The target was a PilZ domain-containing protein, or possibly a single domain of it. The site lay mainly on its β-strands and the adjoining loops, and the binder was a nanobody of 117 residues.

Target sequence: MNRLRFLRSPSPAPRPRRFAYPVPWRVDRSAAPHLRLVNDGREPLSGVTVSVAGGSRLRVSGPSSVQPGEAVRASVSGRHPERDTVLVVRWFPPDGREYLWQISL

Starting nanobody: QVQLQESGGGLVQAGGSLRLSCAASGSIIRFYFMGWYRQAPGKQRELVAVIYRGKPNYADSVKGRFTISRDNAKNTVYLQMDSLRPEDTAVYYCNALLSEYYAEAYWGQGTQVTVSS

Folding the sequences together gives this model.
């Protein structure tokens, strides 16, 4: 029995993007300091994390895999969050590449 | 094509200091955001320090010990690391972001920092 055919077929790799990749996030500040990072793109985003630098603390809730129209919530607390906060969102679209975007309040 | 190159990593004893540099080369584009990340073995890459619109900001774990600065004329960002601890051991990556509207990010290849006790 020849089993070699299945061992030689690798899984398809994610396609690279050919053009500039618009930031898929819409930042809803209507309930600040509670932010919603809405996926306004057309594709699911995985591995979503939010990091903070500066004088504020960050609490993040929501899925690490964010479908179109879904959101991650980021609650920022501190003395002057609008001046002392840098947020960076990190995600992976289906092409498998790591993307970053800086958000200020 | 823009390339980021880190330098200044190495082995240092706890309590010591290192200064990392990250120089951008190639077709120079104005970066609106530059920063440092680090990744220890088995851990996720984490934000260390950023400089944005001339203002430095730090992760809690490095405040008071690390200083980020930028020389716009040389298109270079620096990370002065003082009072180093073994838990600062990681590969340090420089990062730059080109646009508020497009998710184009540039990464250096990393420089190893090892802090021995």
């Amino acid at each position: 029995m020849n089993r070699l055919r299945f061992l030689r077929s690798p899984s398809p790799a994610p396609r690279p993007r050919r053009f500039a990749y618009p930031v898929p996030w819409r930042v809803d500040r209507s309930a600040a300091p509670h932010l919603r990072l809405v996926n306004d793109g057309r594709e699911p985003l995985s591995g979503v994390t939010v990091s903070v630098a500066g004088g504020s603390r960050l609490r993040v809730s929501g899925p690490s895999s964010v479908q179109p129209g879904e959101a991650v919530r980021a609650s920022v607390s501190g003395r002057h969050p609008e001046r002392d906060t840098v947020l960076v969102v990190r995600w992976f679209p289906p092409d498998g590449r790591e993307y970053l975007w800086q958000i200020s309040l | 094509q823009v390339q980021l190159q880190e330098s200044g990593g190495g082995l240092v004893q706890a309590g010591g200091s290192l200064r990392l540099s990250c120089a951008a080369s190639g077709s120079i584009i104005r970066f609106y955001f530059m920063g440092w990340y680090r990744q220890a073995p088995g851990k996720q890459r984490e934000l260390v320090a950023v400089i944005y619109r001339g203002k430095p900001n730090y992760a809690d774990s490095v405040k008071g010990r690390f200083t980020i600065s930028r020389d716009n004329a040389k298109n270079t960002v620096y990370l002065q690391m003082d009072s180093l601890r073994p838990e600062d051991t990681a590969v340090y990556y420089c990062n730059a972001l080109l646009s508020e509207y497009y998710a184009e990010a540039y990464w250096g290849q990393g420089t190893q920092v090892t802090v021995s006790s």

Residues are numbered sequentially along each chain, not by an antibody scheme, and all mutations were in the nanobody. Every structure and binding outcome here was computed, and none was measured.

Initially, the nanobody's CDR2 lay against target A53, G54 and V86, while CDR3 ran beside target A20 to V23 and Y99 to W101. Each variant was compared with the working design, the best one up to that point.

## Variant 1: E100Y

Binder E100, in CDR3, hydrogen-bonded through its backbone to target W101. With tyrosine, predicted affinity was essentially unchanged, and the starting design was retained. The pose shifted and the ring packed on W101 to no net benefit, while the backbone bond persisted.

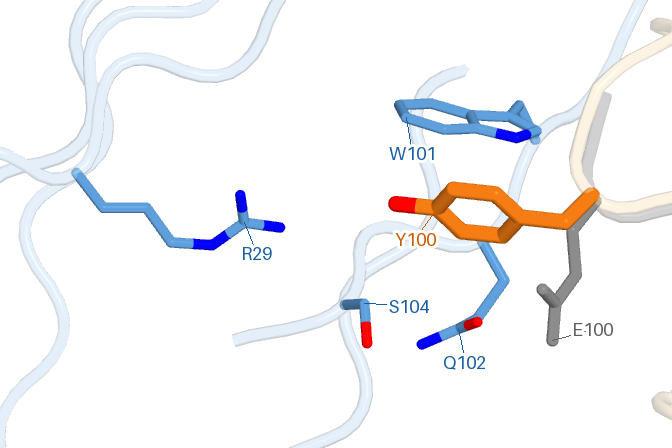
E100Y near target R29, W101, Q102 and S104, with the old side chain gray, the new one orange and target residues blue. Each close-up shows one of several predicted models, with close polar atoms joined by dashes; some don't hold up in repeat predictions, and the text doesn't count them.

## Variant 2: N57F

Binder N57, in CDR2, rested on target A53, G54 and V86. Phenylalanine increased predicted affinity, and this variant became the working design. The ring reached target D84 and T85 as well. Covering more of this partly nonpolar surface probably outweighed the loss of binder K55's salt bridge to target D84.

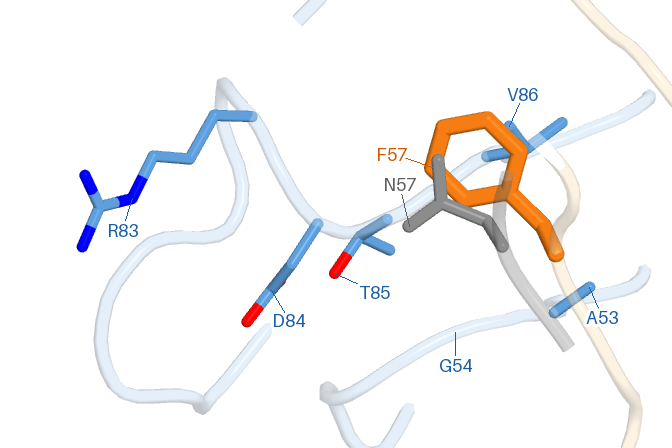
N57F beside target A53, G54 and R83 to V86.

## Variant 3: A105G

Binder A105, in CDR3, grazed target L100. Glycine was expected to hurt and was not kept. The contact disappeared, the pose shifted, and binder L97 also came off target L100, suggesting that the methyl group had helped position the loop.

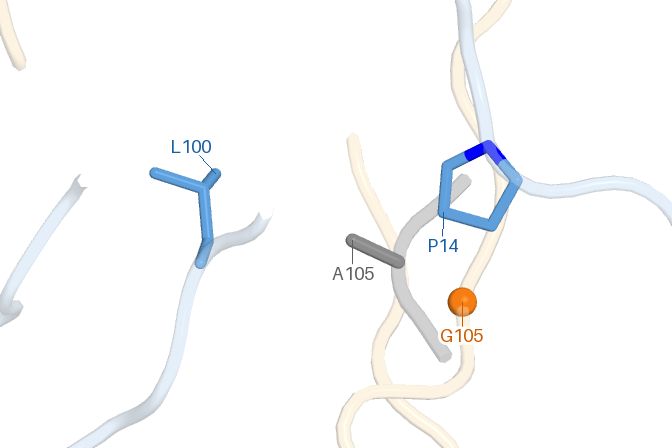
A105G with target P14 and L100.

## Variant 4: Y101D

Binder Y101, in CDR3, shared a backbone hydrogen bond with target V23. Aspartate was neutral for predicted binding and was set aside. The bond survived, as was plausible for one that used neither side chain.

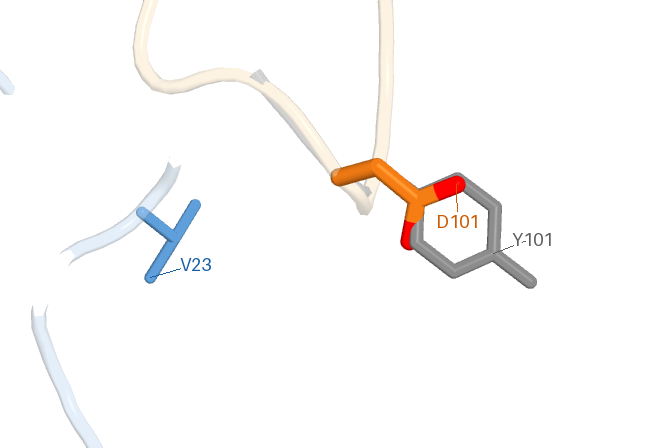
Y101D next to target V23.

## Variant 5: Y32H, Y58Q, Y102R, A103S

Binder Y32 brushed target Q102, Y58 bonded backbone to backbone with target G54, and Y102 packed on target A20, Y21 and P22. Binder A103 shared a backbone bond with target Y21 and packed on it, W91 and Y99.

The combination was a poorer predicted binder and was dropped. In a shifted pose, binder H32 and R102 had no stable contacts, while Q58 kept its bond. Binder S103 bonded to target L100 but left Y21 and W91. Lost packing was a plausible cause, though no single mutation could be blamed.

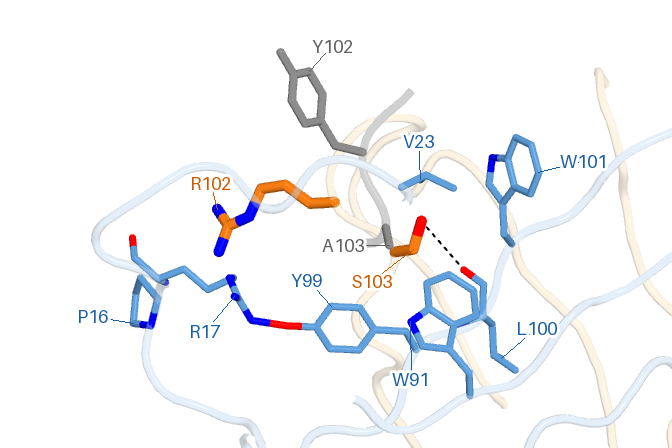
A103S and Y102R among target P16, R17, V23, W91 and Y99 to W101.

## Variant 6: Y101F

This mutation removed the hydroxyl from binder Y101, the backbone partner of target V23. Predicted affinity held steady, so the working design stood. The bond again remained, and the hydroxyl appeared dispensable.

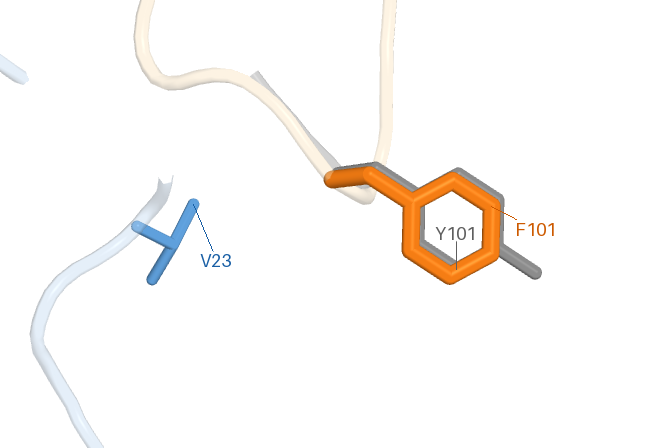
Y101F next to target V23.

## Variant 7: Y32L

Binder Y32, in CDR1, made only glancing contact with target Q102. Leucine brought a predicted loss and was discarded. It formed no lasting contact, but so small a change at the interface did not clearly explain the result.

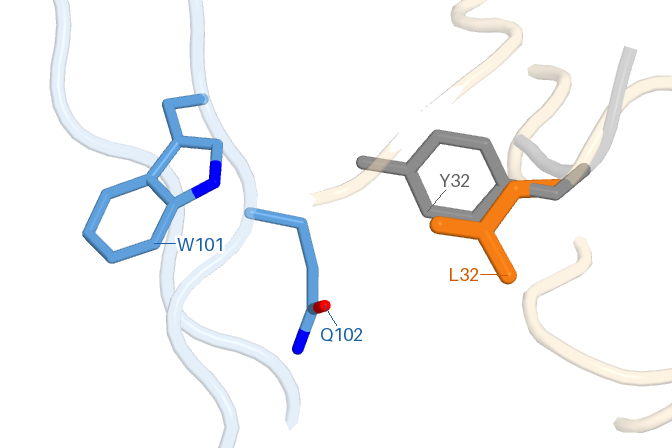
Y32L near target W101 and Q102.

## Variant 8: F57I, L97A, E100T, Y102S

Binder F57 covered target A53, G54 and D84 to V86, and L97 packed on target L100. Binder E100 bonded to target W101, and Y102 lay on target A20 to P22.

Predicted affinity fell sharply, and the variant was rejected. The pose moved, and although binder T100 kept its backbone bond, I57 lost target G54 and T85, A97 lost target L100, and S102 only skimmed the surface. Shrinking several packing residues together probably caused the decline.

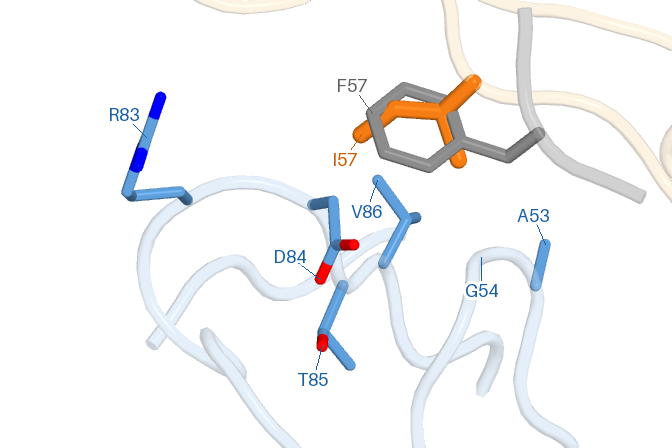
F57I beside target A53, G54 and R83 to V86.

## Variant 9: E100L

Leucine replaced binder E100, whose backbone bonded to target W101. This gave neither a predicted gain nor a loss, and glutamate stayed. The bond held, as it had with tyrosine and threonine, suggesting that the main chain mattered most here.

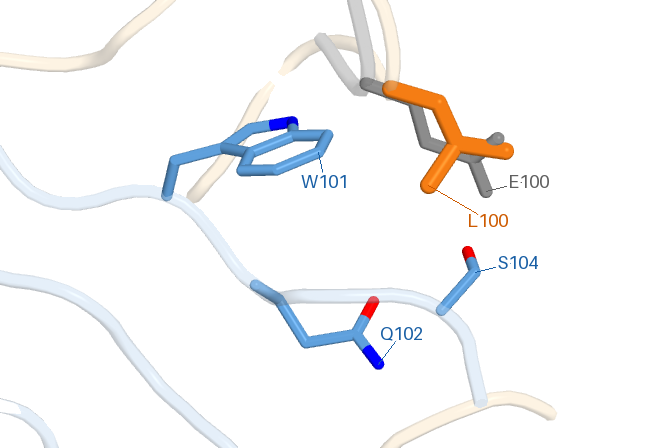
E100L near target W101, Q102 and S104.

## Variant 10: Y58F

Binder Y58, in CDR2, met target G54 through a backbone hydrogen bond. Phenylalanine gave a comparable predicted binder and was not adopted. The bond was intact and apparently owed nothing to the hydroxyl.

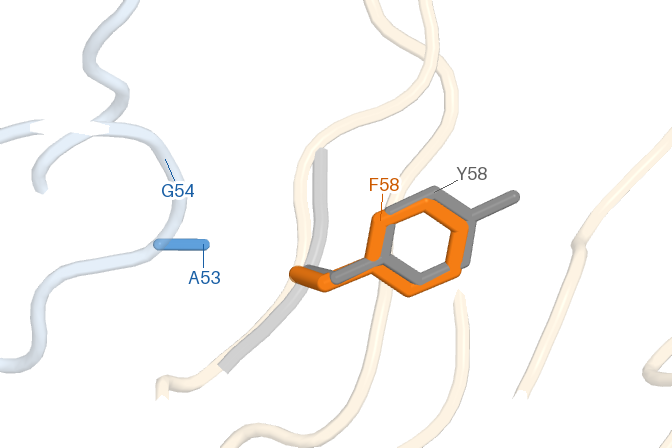
Y58F with target A53 and G54.

## Variant 11: F33L, F57A, N95D, Y102E

Binder F33 packed on target V88 and Q102, and N95 lightly touched target L100. Binder F57 covered the patch around target V86, and Y102 lay on target A20 to P22.

A large predicted loss ruled this variant out. Binder D95 still grazed target L100, but L33 retained only target Q102, A57 only target A53 and V86, and E102 only target A20. Removing the aromatic rings was the likely cost, although their shares could not be separated.

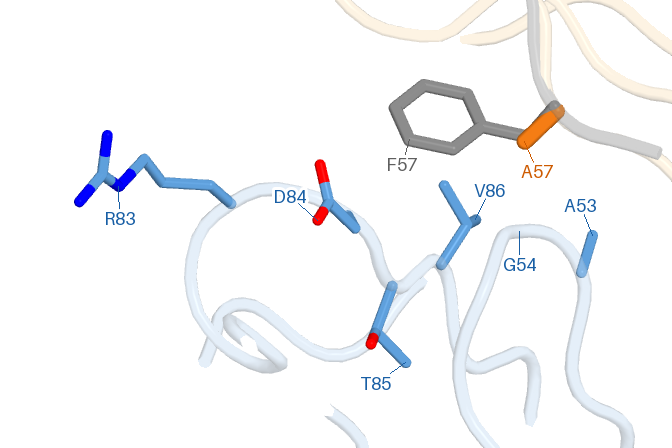
F57A beside target A53, G54 and R83 to V86.

## Variant 12: L97F

Binder L97, in CDR3, packed on target L100. With phenylalanine, predicted affinity decreased, so leucine remained. The ring added contact with target W101, but binder Y52 lost its hydrogen bond to target Q102. The extra bulk may have disturbed that neighboring interaction.

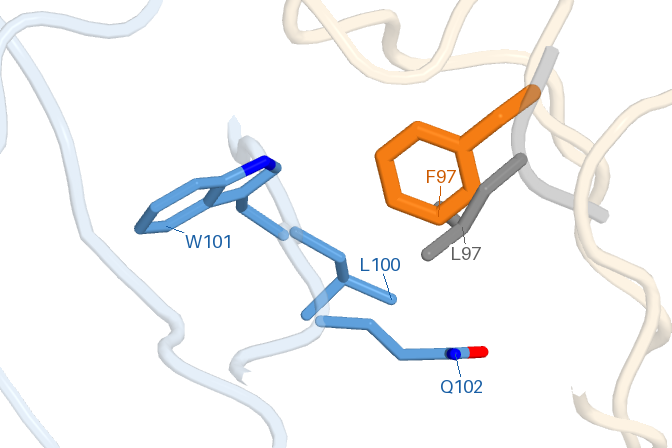
L97F against target L100, W101 and Q102.

## Variant 13: F57V

The ring of binder F57 spanned target A53, G54 and D84 to V86. Valine made a much poorer predicted binder and was rejected. It reached only A53 and V86, and binder K63 lost its bond to the target G54 backbone. Hydrophobicity alone seemed insufficient without the ring's breadth.

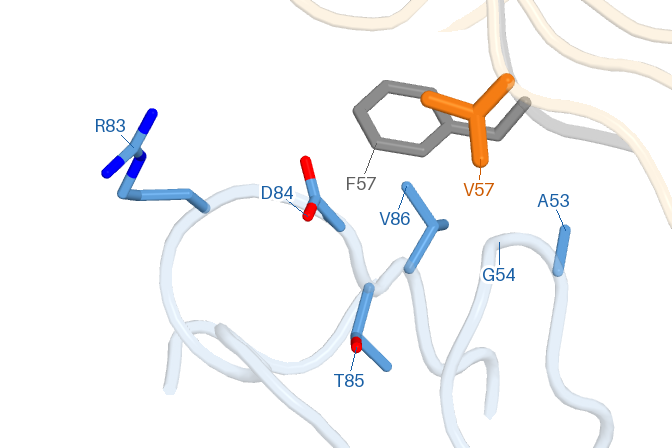
F57V beside target A53, G54 and R83 to V86.

## Variant 14: L97Y

Tyrosine took the place of binder L97, which rested on target L100. It was expected to hurt considerably and was not retained. It bonded to the target L100 backbone and packed on L100 to Q102, but binder F33 left target V88 and binder Y52 lost its bond to Q102. Again, a ring here seemed to disrupt more than it added.

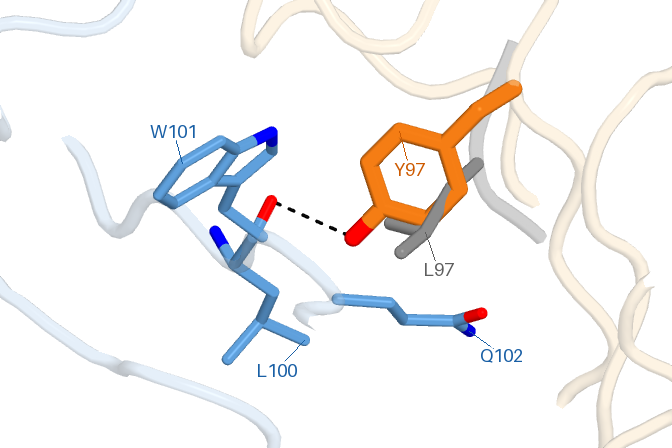
L97Y against target L100, W101 and Q102.

## Variant 15: L97D

Aspartate put a charge where binder L97 packed on target L100. Predicted affinity declined, leaving the working design unchanged. The pose shifted, and the short side chain scarcely reached target L100 to Q102. Binder Y52 lost its Q102 bond, and binder A103 stopped packing on target Y21. A carboxylate probably suited this largely nonpolar spot poorly.

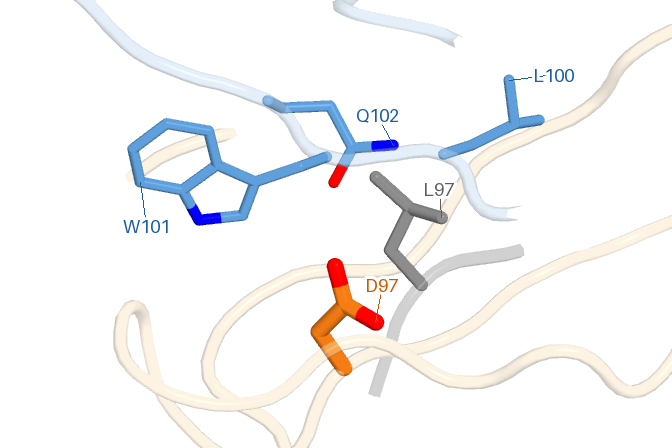
L97D near target L100, W101 and Q102.

## Variant 16: A103G

Binder A103, in CDR3, packed on target Y21, W91 and Y99 and shared a backbone bond with Y21. Glycine produced a predicted gain and entered the working design. It gave up the packing but kept that bond and added one to the target L100 backbone. Greater flexibility may have let the loop satisfy both partners.

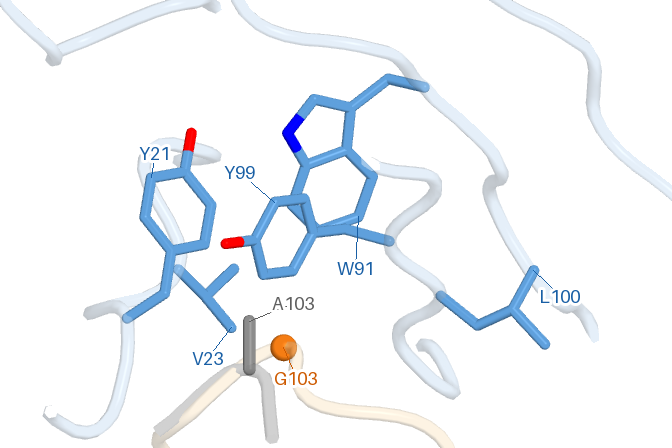
A103G among target Y21, V23, W91, Y99 and L100.

## Variant 17: L97Q, Y101D, G103P, A105G

Binder L97 and A105 packed on target L100. Binder Y101 shared a backbone bond with target V23, as G103 did with target Y21 and L100.

Together the mutations made a better predicted binder, and all were carried forward. In the shifted pose, binder Q97 hydrogen-bonded to target Q102, including its backbone. Binder P103 traded backbone bonds for packing on target Y21, V23, W91, Y99 and W101. Binder D101 kept its bond, while G105 made no stable contact. Elsewhere, binder Y37 gained a bond to target Q102, and binder R45 lost its salt bridge to target E98.

Proline's fit among aromatic rings and glutamine's new bonds were plausible contributors, but neither was tested alone. In the earlier background, Y101D had been neutral and A105G a predicted loss.

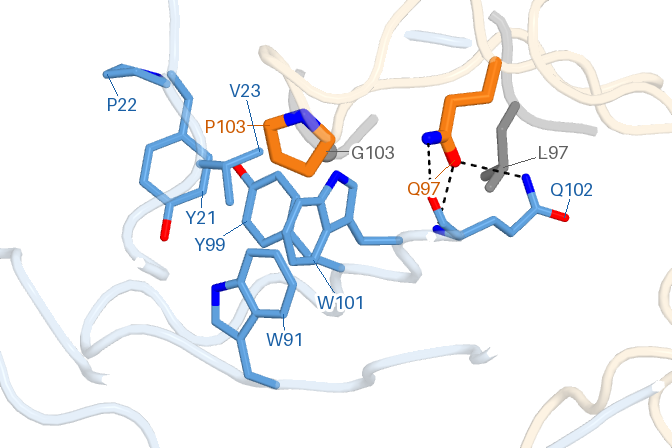
G103P and L97Q among target Y21 to V23, W91, Y99, W101 and Q102.

## Variant 18: Y58R

Binder Y58 still shared its backbone bond with target G54. Arginine left predicted affinity about level and was not taken up. The bond persisted, further evidence that this contact tolerated very different side chains.

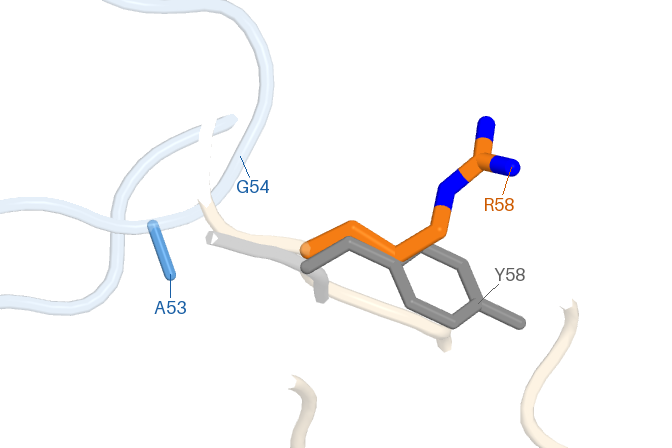
Y58R with target A53 and G54.

## Variant 19: F33Q

Binder F33, in CDR1, now packed on target V86, Q102 and I103. Glutamine decreased predicted affinity steeply, so phenylalanine stayed. Only the Q102 contact remained, and binder Y37 and N95 also lost interactions with that residue. A polar amide apparently could not replace a ring against valine and isoleucine.

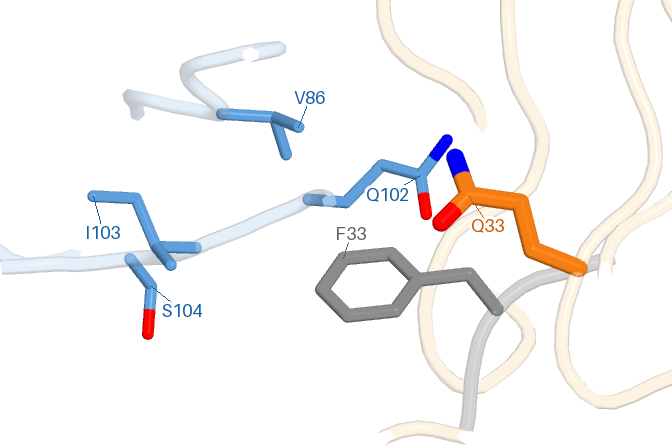
F33Q near target V86 and Q102 to S104.

## What the target favored

The best design was variant 17, which differed from the start by N57F, L97Q, Y101D, A103P and A105G. It was a far better predicted binder than the starting nanobody, with a confidently modelled interface.

Final nanobody: QVQLQESGGGLVQAGGSLRLSCAASGSIIRFYFMGWYRQAPGKQRELVAVIYRGKPFYADSVKGRFTISRDNAKNTVYLQMDSLRPEDTAVYYCNAQLSEDYPEGYWGQGTQVTVSS

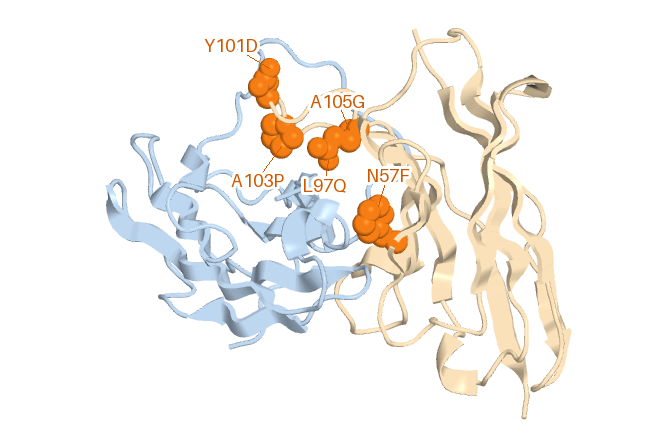
The final complex, with the target pale blue, the binder pale orange and the side chains that differ from the start as orange spheres.

The predictions favored broad aromatic side chains at binder positions 33 and 57, on either side of the contact with target V86. Smaller or polar replacements there were best avoided. Tyrosine at binder 32 was preferred to leucine, and tyrosine at binder 102 seemed worth keeping against target A20 to P22, though it was only replaced in combinations.

In CDR3, the predictions favored either glycine at binder 103, bonding through its backbone, or, within the best combination, proline nestled among the target's aromatic residues. That combination also placed glutamine at binder 97 to bond with target Q102, whereas aromatic rings and aspartate at that position were expected to hurt. Glycine at binder 105 was unfavorable on its own.

Binder positions 58, 100 and 101 held target G54, W101 and V23 through backbone bonds and tolerated varied side chains. Overall, the predictions favored preserving those bonds, covering the nonpolar patches and supplying hydrogen-bond partners for target Q102, while avoiding added bulk that displaced neighboring contacts.